Fitting a minibinder to a helical surface of a Leptospira regulator

How can a small protein cover a row of oily side chains while also accommodating the polar and charged groups among them? That is the problem posed by this mostly helical site on the Rv0078-like C-terminal domain-containing transcriptional regulator of Leptospira yanagawae. None of the binders here has been made or assayed, and all structures and binding effects are predictions.

Target sequence: MDPVIKKIYHTEGRFVLGERVREIDAKSSIRPMAAVIENLIREGKLKKVDPETLARQINALLMESAIFISESENPKLTYSLAIESFRVIMEGLRTR

Starting binder, 63 residues: MEIDFDEDDEDEFEKAVKDFAKSKKPDGEAFFSVFTMLTGGKYTKSDKIYVILFAEFLEFFSS

The two are predicted to dock like this:
Amino acid sequence: MDPVIKKIYHTEGRFVLGERVREIDAKSSIRPMAAVIENLIREGKLKKVDPETLARQINALLMESAIFISESENPKLTYSLAIESFRVIMEGLRTR
Amino acid sequence: MEIDFDEDDEDEFEKAVKDFAKSKKPDGEAFFSVFTMLTGGKYTKSDKIYVILFAEFLEFFSS
């Protein structure tokens, strides 16, 4: 089945989920995160990238990590692994 | 920040958030804005962890 057609006909599933994602974004850190990223770029600490694009990517990463940790059988271990991975990813953005 | 995912000690968490925000000018304002948005209603364990992870993001770039 074509995913686009499935999306159109599953309004309760796809549009409701899409609407929930928009509500979460309105209550999320995207705008404050973008402001932080702009400041870090201005200070020469973070590589020059589109701040909103990166903010959305980081927000998605942190939200997924938070859910994963919260649902984990061993949240302390999962948190440690998530932070370790996150720092490796963020190091790629650092200018020094 | 102190991490206790099973403790419902919102007063201690709120204090830690405020203290962290004060220490991270100017980015502390953005961080506190996220906390304020979340506490405008009930926040889940996942929301709490999100705020902790956002603090780690800010800490990573602190010098």

The binder's third helix supplies most of the starting interface, helped by the second helix and an N-terminal loop. Each design makes replacements in the parent sequence, meaning the best binder so far, and is compared with it.

The first design models A21->L, which appears to impair binding. Position 21, in the binder's first helix, has no lasting target contact with either side chain. Elsewhere, binder F31 gains contacts while F5, A30 and F57 each lose one, so the larger leucine may act indirectly by altering the binder's own packing.

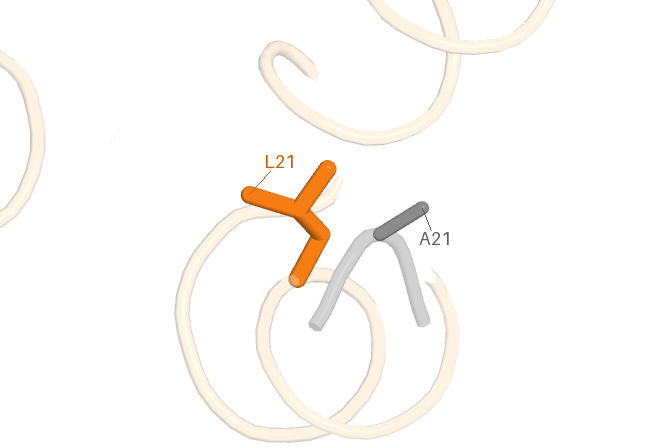
A21->L, with no target residue near enough to draw; close-ups show old side chains in gray, new ones in orange and target residues in blue. In every panel, a dashed line is a polar contact in that particular model; the text goes by what most predictions agree on, which may be fewer bonds.

Once I3->V + F35->Y is adopted, the binder is predicted to bind more tightly. Binder I3 rests against target Y79, whereas V3 makes no steady contact in this model, and neither ring at position 35 engages the target. Binder F61 gains a contact with target K45, but these changes do not readily explain the gain, and neither replacement can be credited alone. Both enter the parent sequence.

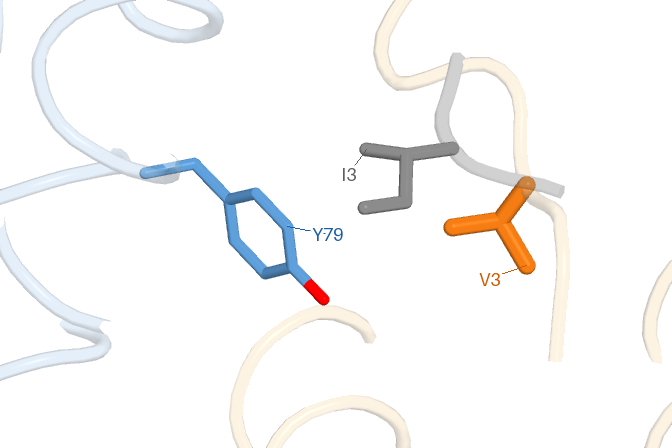
I3->V beside target Y79.

Here P26->V + L58->V sharply lowers predicted binding. Binder P26, in the second helix, grazes target N39 and E43, and valine loses that touch. The shortened side chain at 58 still meets target V36, but binder D27 separates from V36 and F57 from target L40. This design cannot apportion the loss between the replacements.

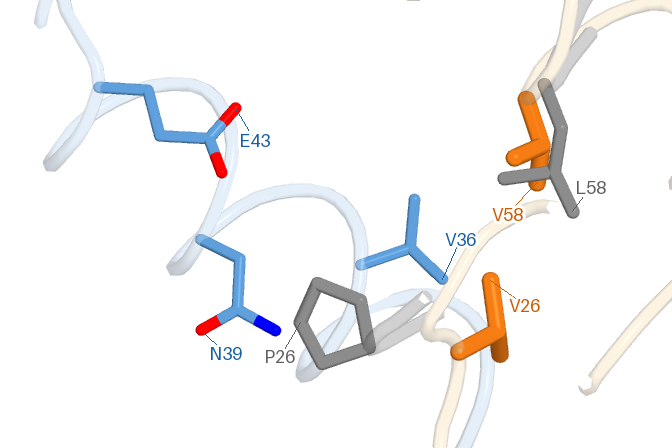
L58->V and P26->V with target V36, N39 and E43.

The next design models Y50->Q, and it appears to weaken binding. In the third helix, binder Y50 hydrogen-bonds to target S29 and N59 and lies against S29, L62 and M63. Glutamine retains the N59 bond and the two hydrophobic neighbors but loses S29 entirely. Tyrosine probably suits this mixed patch because it combines a broad ring with a far-reaching hydroxyl.

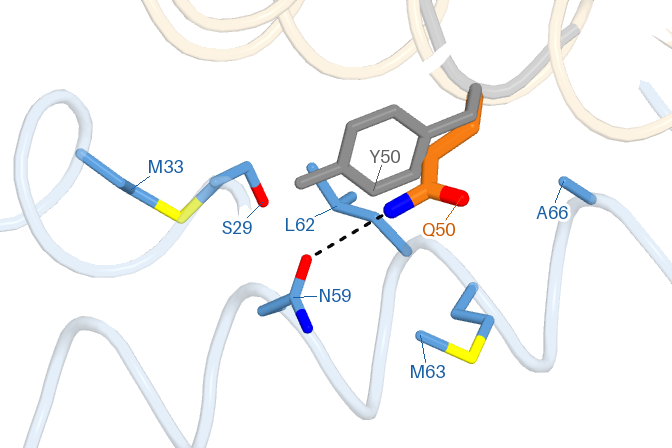
Y50->Q among target S29, N59, L62 and M63.

With D27->E + L38->F in place, the binder is expected to bind much more loosely. Binder D27 touches target V36 and hydrogen-bonds to N39. Glutamate has the same charge but keeps neither interaction, perhaps because its extra carbon misplaces the carboxylate. F38 only brushes target D25, where leucine had no regular partner. Either replacement could contribute to the decline.

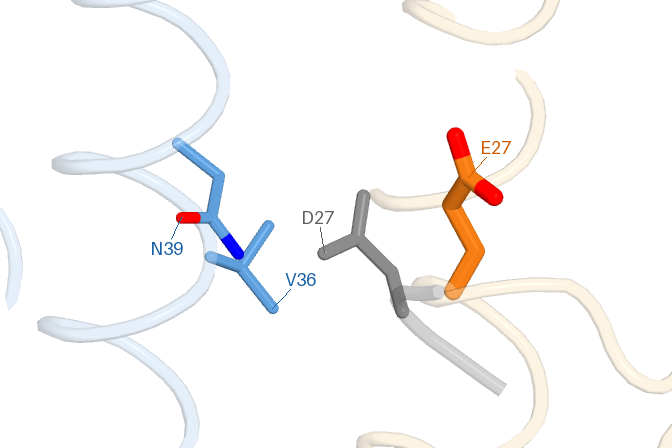
D27->E with target V36 and N39.

On its own, P26->V greatly lowers computed binding. Besides the faint contacts of proline itself, binder D27 loses target V36 and N39, and A30 loses target P32. Proline restricts the backbone and may therefore position this end of the second helix. This replacement could account for the earlier paired loss, leaving the effect of L58->V unresolved.

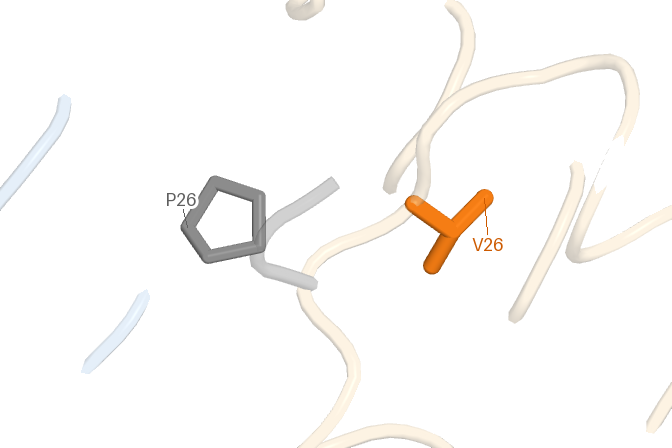
P26->V, with the old binder laid onto the new pose and no target residue near enough to draw.

Modeling I49->V indicates enhanced binding. Isoleucine in the binder's third helix contacts target A66, I69 and S70, while valine keeps the first two and gives up the serine. One plausible reading is that the smaller branched side chain preserves the useful hydrophobic contacts and sits more comfortably against the target helix. V49 joins the parent sequence.

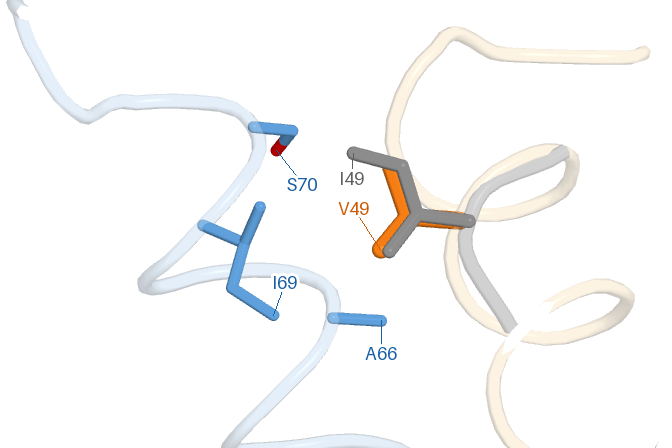
I49->V facing target A66, I69 and S70.

Once S46->A + Y50->Q is introduced, predicted binding becomes much looser. Binder S46 lies against target A66 and I67, but alanine reaches only I67, and Q50 again lets go of target S29. The drop exceeds that of Y50->Q alone, suggesting an added cost from alanine, although the parent sequence has changed in between.

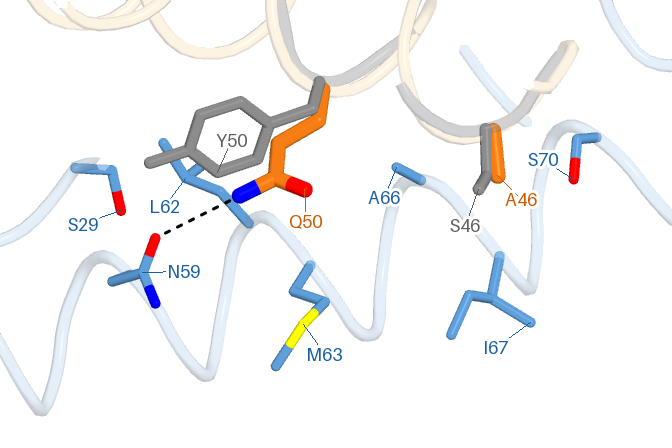
Y50->Q and S46->A with target S29, N59, L62, M63, A66 and I67.

Here S46->A + I52->L cuts modeled binding severely. A46 again loses target A66. Leucine at 52 touches target Y79 as isoleucine does, yet binder E56 loses its hydrogen bond to that tyrosine. The two designs containing A46 point toward keeping serine, though neither isolates its contribution.

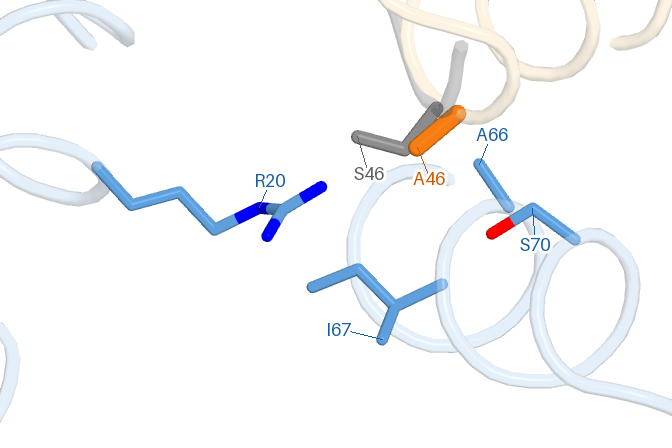
S46->A near target R20, A66, I67 and S70.

The following design models F31->A + K45->L, which appears to impair binding greatly. Position 31, in the binder's second helix, has no persistent target contact before or after, and both lysine and leucine at 45 touch target S70. The losses occur elsewhere, including the bond from binder D27 to target N39, and cannot be assigned to either replacement from this pair.

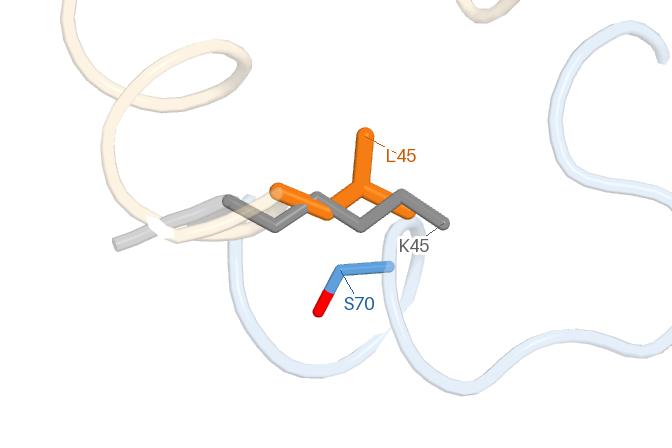
K45->L beside target S70.

With only F31->A adopted, the binder is still predicted to bind far more loosely. Neither side chain holds on to the target, and the surrounding changes are modest: binder S46 loses target A66 while L53 gains target I83. Contacts explain little here. The large ring may support the binder's own fold, which alanine would leave underfilled.

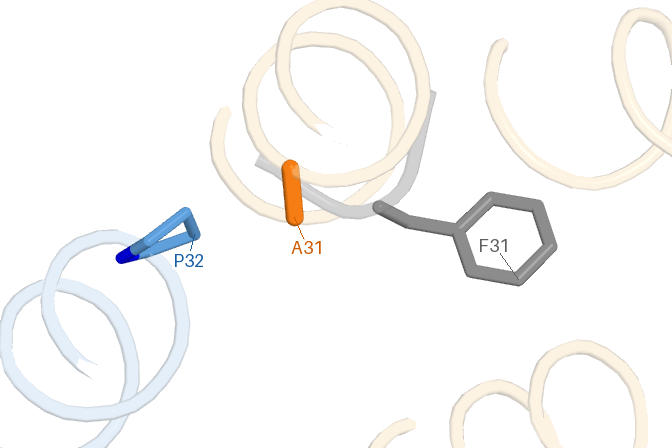
F31->A near target P32.

Together, P26->V + K45->L markedly lower predicted binding. V26 lacks proline's light contacts with target N39 and E43, while L45 retains target S70. The binder shifts on the target, and although E59 gains a salt bridge to target R87, the N-terminal loop loses contacts with target I69, K76 and Y79. Since P26->V is already costly alone, this says little about leucine.

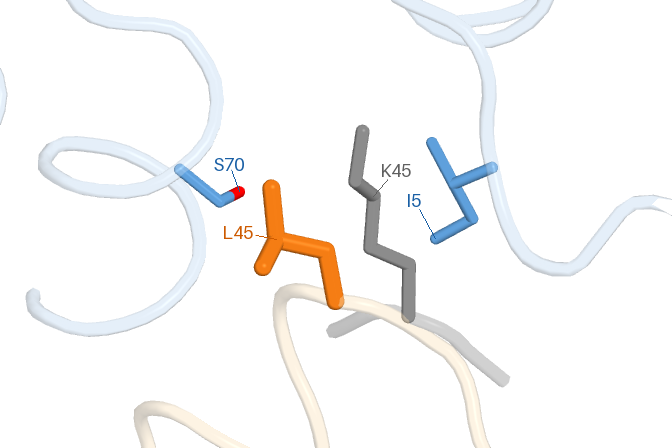
K45->L with target I5 and S70, the old binder laid onto the new pose.

Next comes V34->E + L38->N, which appears to impair binding heavily. Binder V34 rests on target S29 and P32, and glutamate trades both for S28. N38 adds a hydrogen bond to that same target serine, while binder A30 loses P32. New polar contacts seem a poor exchange for close nonpolar packing on the proline ring, though the replacements are not separated.

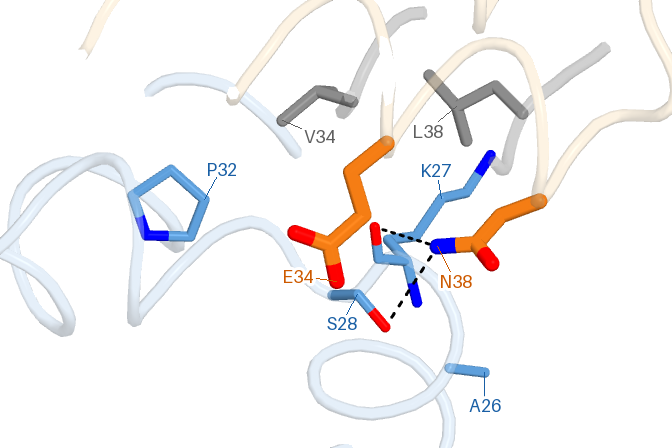
V34->E and L38->N with target A26, K27, S28 and P32, the old binder laid onto the new pose.

Once K25->G is made, the binder is expected to bind about as before. This binder loop position has no stable target contact as lysine or glycine, which may explain its tolerance. Binder V3 and F5 lose contacts with target Y79 and I69, respectively, without an evident cost. The parent sequence keeps lysine.

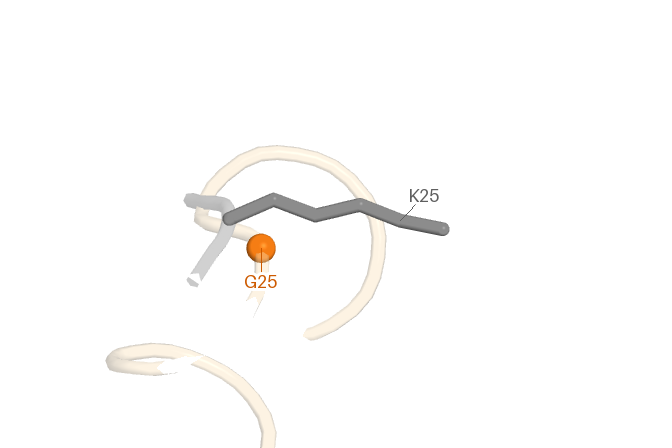
K25->G, with no target residue near enough to draw.

Here K45->L alone strongly lowers computed binding. The contact with target S70 survives, while binder V3, F5 and A30 each lose one. The same V3 and F5 losses accompany K25->G, so they are an incomplete explanation. A flexible, charged side chain may simply suit this spot beside a serine better than a branched, oily one.

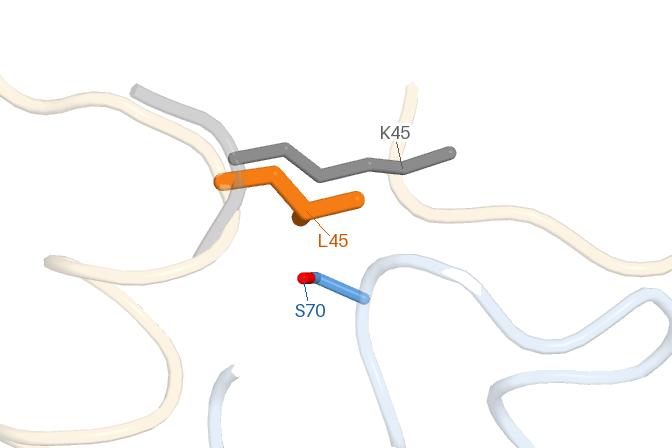
K45->L next to target S70.

Modeling L58->W suggests greatly impaired binding. Binder L58 sits against target V36, but with tryptophan no reliable arrangement of the complex emerges, so its contacts cannot be described. The bulky ring may be too large for this space, though that remains a guess.

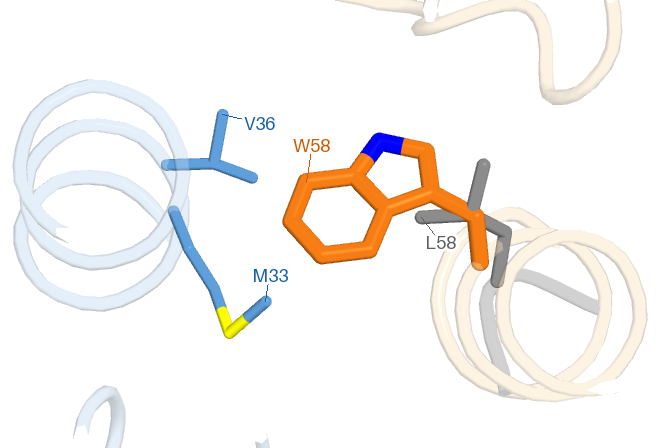
L58->W with target M33 and V36.

The best design overall carries I3->V + F35->Y + I49->V. It is predicted to bind better than the starting binder, with a confidently modeled interface in which V3 does touch target Y79.

Final binder: MEVDFDEDDEDEFEKAVKDFAKSKKPDGEAFFSVYTMLTGGKYTKSDKVYVILFAEFLEFFSS

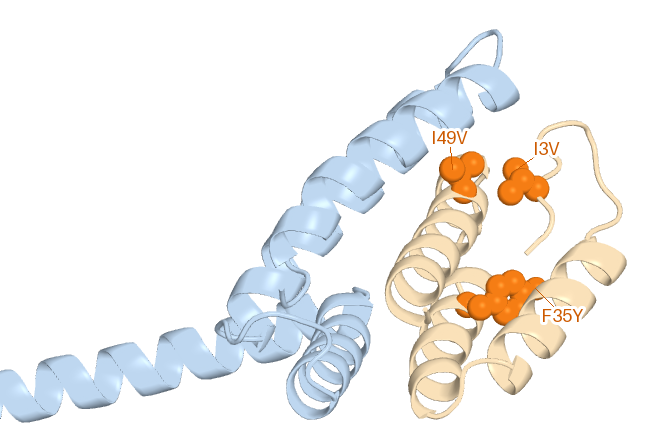
The whole final complex, with the target pale blue, the binder pale orange and side chains that differ from the start as orange spheres.

For this target, the predictions favor a binder helix rich in hydrophobic side chains. Binder L53 covers target L62, A66 and I69, while F54, F57, F60 and F61 spread across a patch including target M33, V36, L40, F86 and M90. Binder E56 pairs with target R87 and hydrogen-bonds to Y79, which F5 also contacts. These positions are never varied, so their importance is inferred from the structures.

Among the varied binder positions, the predictions favor compact valine at 49, tyrosine at 50 to reach both target S29 and N59, lysine at 45 and leucine over tryptophan at 58. Evidence from paired replacements more tentatively supports D27, V34 and S46, along with the adopted V3 and Y35. The models argue against adding bulk at 21 or giving up P26 and F31, which hardly meet the target but may hold the binder in the shape this site needs.